Tuning a minibinder against a putative HNH homing endonuclease

The starting design is a helical minibinder of 64 residues that lays its first and third helices against strands of the target, a putative HNH homing endonuclease from Bastillevirinae.

Target sequence: MKENWESLKGVVKHGDKYAVSTLGRVKNANTGRILKPYTTPLGYHQVSLCSNSQCKNYRVHRLVALVFIPNPDNKREVNHKDTNKQNNCISNLEWSTSSENHKHAYAHGLMKPPVKKRTKPVKKTKPKPKGRNRAELTEQDVIEIRKLAATGEYTHEKLSTMFGVHRRTISYIIQRKTWADVG

Starting design: SEEEEDRLFPKLNEALPDIKEEYKENGFSEELFQRFRAKAVEIMGMTDEQNIRNMMSNMFEDDQ

In helix 1, binder E2 and E5 form salt bridges with target R59, while F9 lies across target C55, K56 and N57. Helix 3 hydrogen-bonds to the target backbone through N51, N54 and N58, and its acidic end meets target R33. All structures and binding effects here come from computation, and none has been tested experimentally.

1. With D63N, in the binder's tail, the modelled interface improves. The aspartate touched target C50 and bonded to the backbone of S53; the neutral amide instead hydrogen-bonds to target K17, which may account for the gain, although binder D62 loses target N28. This becomes the best design so far.

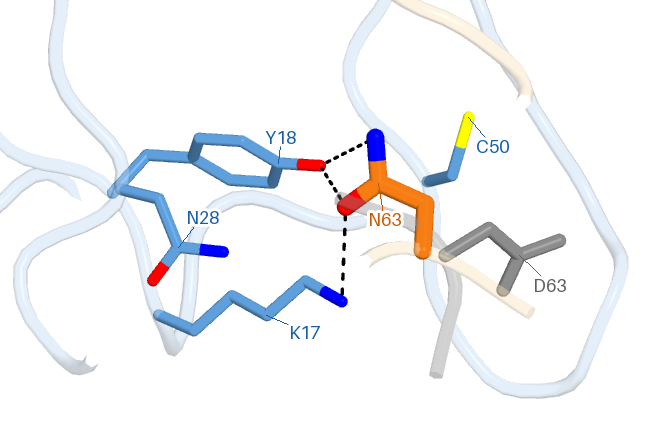
D63N near target K17, Y18, N28 and C50, with the old side chain gray, the new one orange and target residues blue. The close-ups each come from a single predicted structure, whose polar contacts are dashed; the discussion ignores those that don't recur across predictions.

2. F9M, in helix 1, is computed to be unfavorable. The ring spanned target C55, K56 and N57, whereas methionine reaches only C55. A flexible chain seems a poor substitute for a broad, flat surface, and F9 stays.

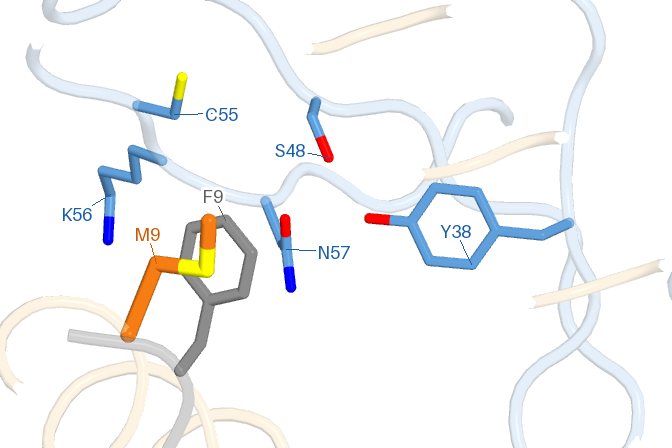
F9M beside target C55, K56 and N57.

3. Under M59F, in helix 3, the modelled interaction gets weaker. Methionine rested against target C55, but the ring meets Y38. The binder moves and F9 loses all three of its partners, a cost that new hydrogen bonds from helix 1 apparently cannot cover. We keep M59.

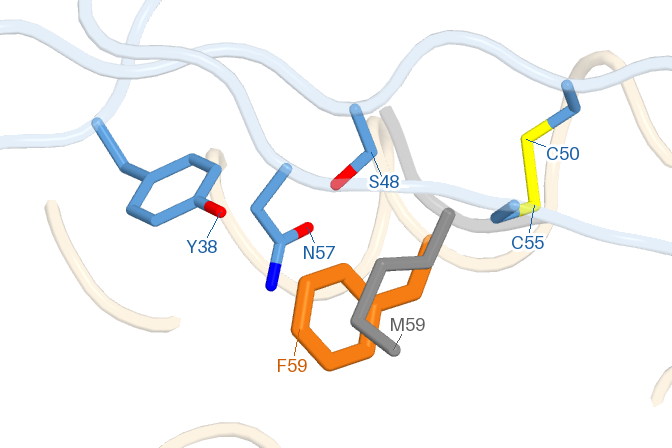
M59F with target Y38, S48 and C55.

4. Back in the tail, N63H makes the modelled interface deteriorate. Asparagine hydrogen-bonded to target K17, and histidine only grazes it. The bulkier ring probably places its polar atoms less well, so N63 remains.

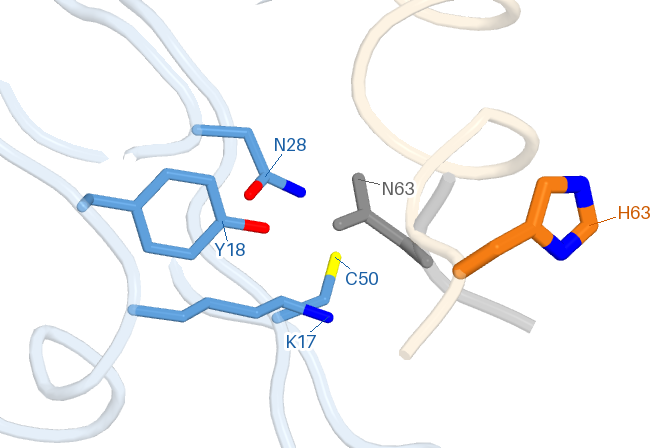
N63H near target K17, Y18 and C50.

5. D6K, N13Q, N51S and D62N together are computed to be unfavorable. Binder positions 6 and 62 give up salt bridges to target R59 and R33. Q13 trades target Q54 for C55, and S51 keeps the backbone bond to target T39. Removing two acids that face arginines is a plausible cause, though no substitution is isolated. The set is dropped.

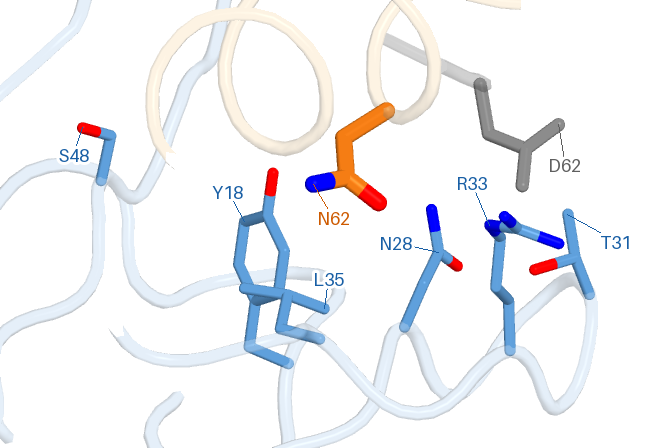
D62N among target Y18, R33 and L35.

6. When R7K, K20I, N51D and N58P are combined, the modelled interaction gets much weaker. Proline, which lacks an amide side chain and strains helices, loses position 58's bonds to the backbone of target K36 and S48. I20 touches target S53 without the former hydrogen bond, D51 keeps its contacts, and position 7 stays out of the interface. The binder also shifts. Proline is the natural suspect, but all four are discarded.

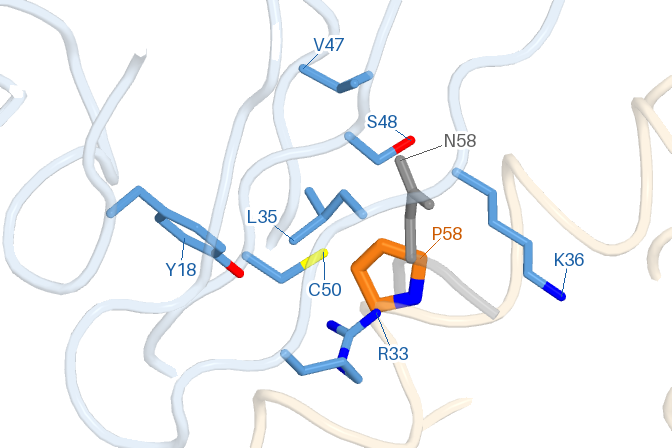
N58P with target L35, K36 and S48.

7. The pair E2F and N13Q, both in helix 1, is computed to be favorable. F2 gives up the glutamate's hydrogen bonds and salt bridge but lies against target T40, Y44 and R59, where tyrosine and arginine offer flat faces suited to a ring. The longer Q13 leaves target Q54 to touch C55 and bond to its backbone. Either could be responsible, and both enter the best design so far.

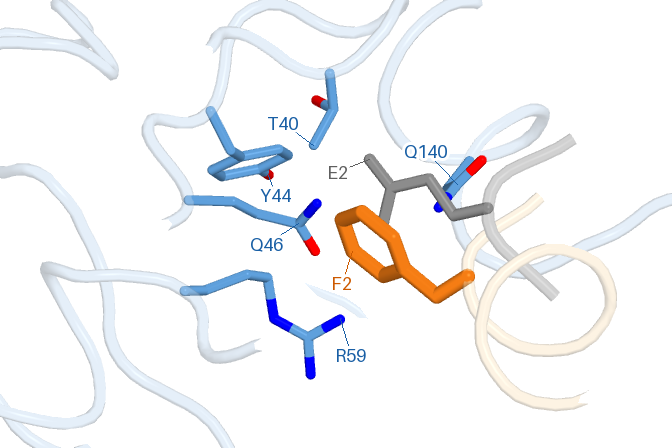
E2F beside target T40, Y44 and R59.

8. With N58Q, in helix 3, the modelled interface deteriorates sharply. Glutamine keeps both backbone bonds, to target K36 and S48, and adds contact with Y38 and V47. Nearby, binder E61 and D62 lose some contact with target R33 and T31, but these changes hardly explain so large a drop. N58 stays.

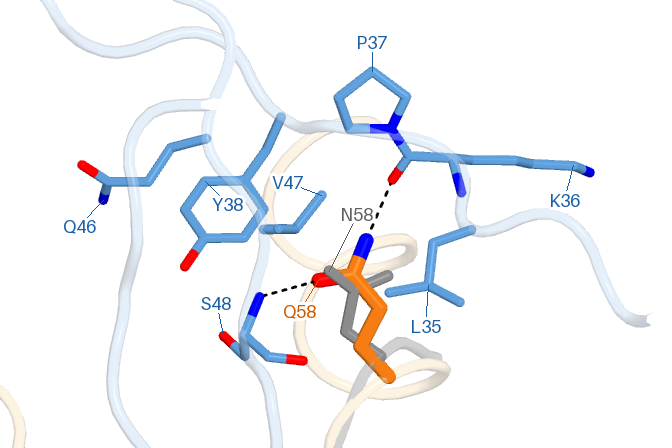
N58Q with target K36, Y38, V47 and S48.

9. M46I, in a binder loop, is computed to be unfavorable. Neither side chain holds a lasting contact with the target. Binder F2 loses target Y44, so the effect may be indirect, and the substitution is set aside.

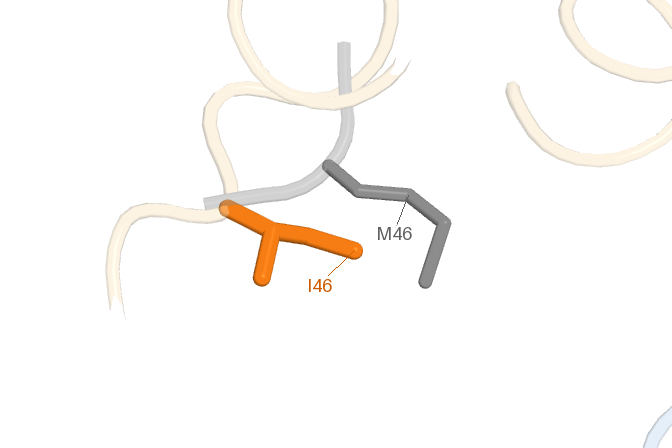
M46I, with no target residue close enough to be drawn.

10. For F2L, F9A, K20D and E61Q together, the modelled interaction gets far weaker. L2 still reaches target Y44 and R59, but A9 retains only N57, D20 lets go of S53, and Q61 reduces the salt bridge with R33 to a hydrogen bond. The binder moves and Q13 leaves target C55. Several anchors probably suffer at once, and none of this is kept.

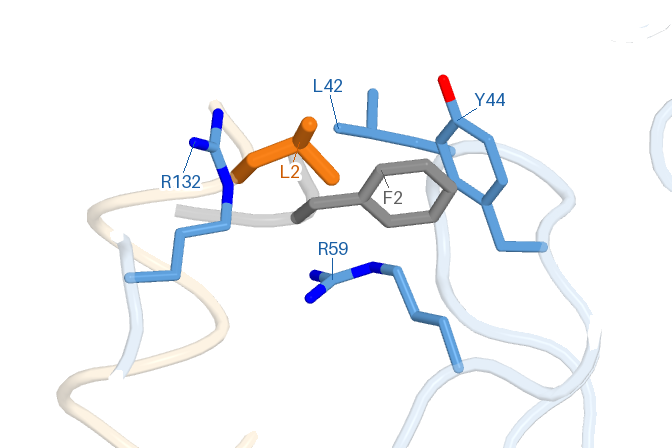
F2L near target L42, Y44 and R59.

11. F9L alone is computed to be strongly unfavorable. Leucine touches target K56 and N57 but misses C55, and the binder settles differently. Like methionine and alanine, it covers only part of the patch, which suggests that the ring's breadth matters. F9 is retained.

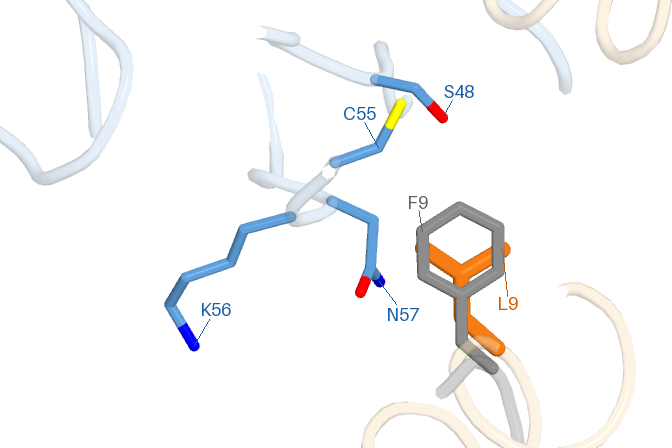
F9L beside target C55, K56 and N57.

12. With E25K, M46I, N51S and N58Q, the modelled interface improves. The binder repositions, and I46 now meets target Y38 and T40. S51 and Q58 preserve their backbone bonds, with Q58 also reaching target Y38 and V47. K25 stays clear of the target, and binder E61 loses its salt bridge to R33. M46I and N58Q each hurt alone, so their value appears to depend on their company, perhaps through a shared fit around Y38. All four join the best design so far.

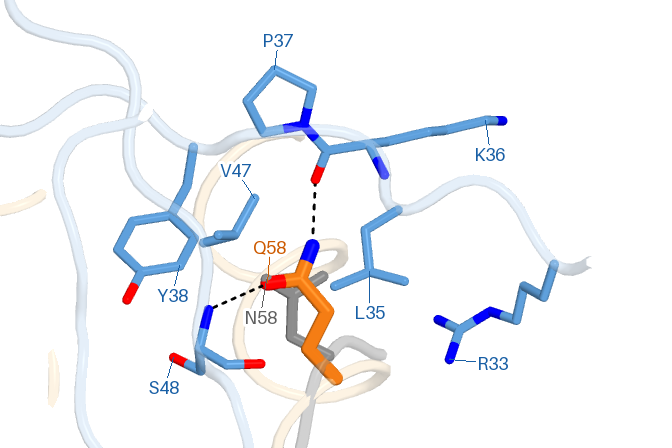
N58Q among target L35, K36, Y38, V47 and S48.

13. On the reversal Q58N, the modelled interaction gets much weaker. Asparagine keeps the backbone bonds but no longer reaches target Y38 or V47, and binder F2 and E5 lose target L42. The preferred amide length thus seems to depend on how the binder sits. We keep Q58.

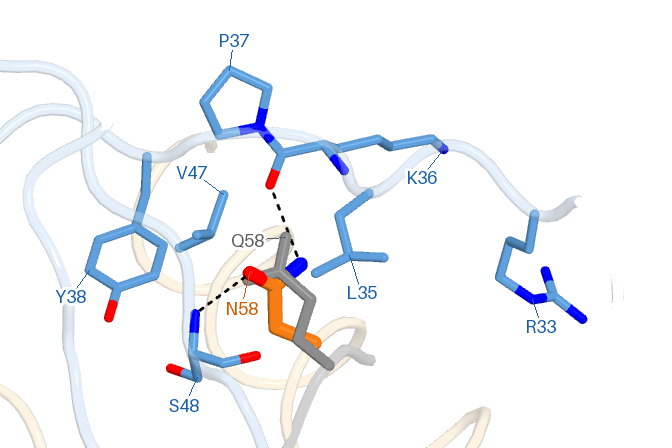
Q58N with target K36, Y38, V47 and S48.

14. L8A, in helix 1, leaves the modelled interface essentially unchanged. Neither residue engages the target consistently, which fits that indifference. L8 stays.

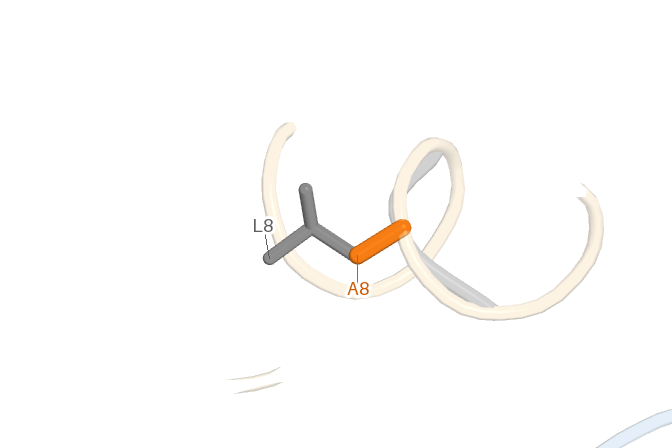
L8A, with no target residue near enough to show.

15. E5Y, D6E, Q13M and D62S together are computed to be highly unfavorable. The original residues supplied salt bridges to target R59 and R33 and a backbone bond to C55. The variant cannot be placed reliably, so its contacts are unknown; losing several polar anchors is one possible reason. The set is rejected.

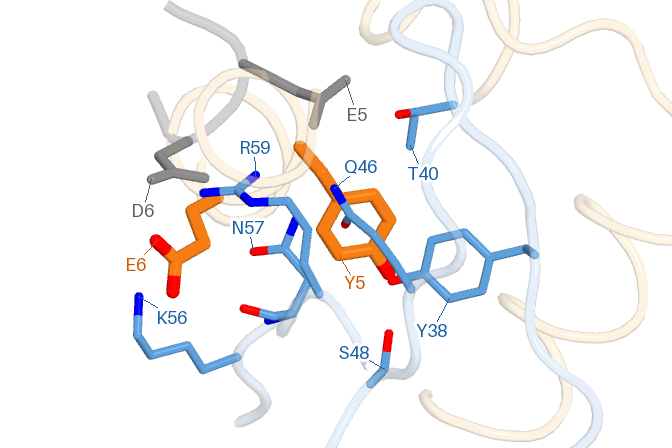
E5Y and D6E laid onto the earlier design's pose, near target T40, Q46 and R59.

16. With F2V, D6M, M44F and N63F, the modelled interface deteriorates severely. These remove the ring beside target Y44, an acid facing R59 and the amide now bonded to the backbone of S53, while enlarging a residue that only brushed P41 and N57. No dependable bound arrangement emerges, so blame cannot be assigned, and the set is dropped.

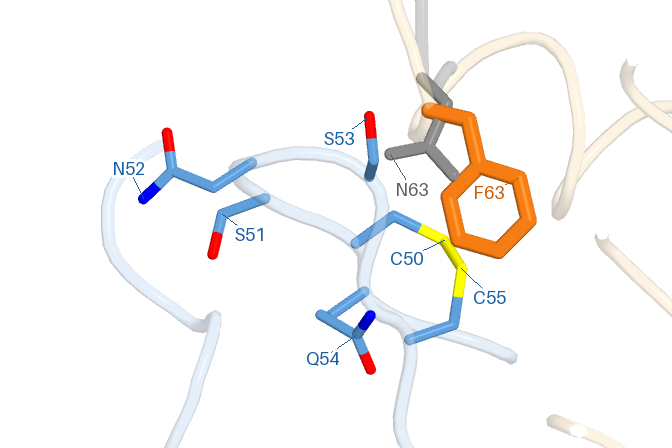
N63F laid onto the earlier design's pose, near target C50 and S53.

The best overall is design 12, carrying E2F, N13Q, E25K, M46I, N51S, N58Q and D63N. Its interface is modelled with confidence, and its predicted binding is far better than the start's.

Final design: SFEEEDRLFPKLQEALPDIKEEYKKNGFSEELFQRFRAKAVEIMGITDEQSIRNMMSQMFEDNQ

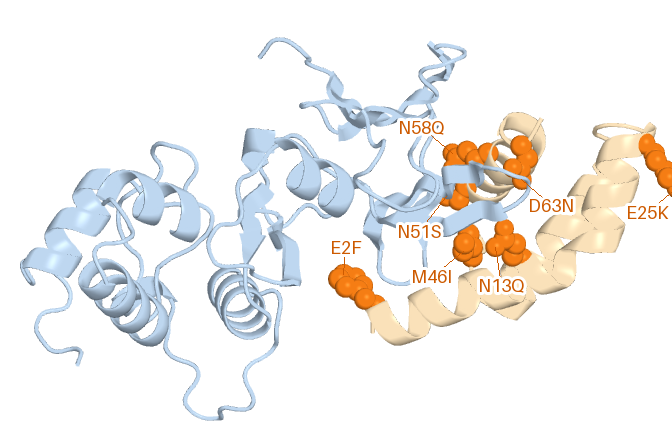
The final complex, with the target pale blue, the binder pale orange and side chains that differ from the start as orange spheres.

What does this target want? Along binder helix 1, the predictions favor phenylalanine at 9 across target C55 to N57, with methionine at 59 beside C55. With evidence only from combined substitutions, they also favor a ring at 2 against target Y44 and R59, glutamine at 13, and acids at 5, 6 and 62 facing the target's arginines.

Along helix 3, they favor polar side chains at 51, 54 and 58 that bond to the target backbone, with glutamine at 58 favored only alongside K25, I46 and S51. In the tail, asparagine at 63 is preferred to aspartate or histidine. They argue against aliphatic side chains at 9, phenylalanine at 59, probably proline at 58, and removing several polar anchors at once.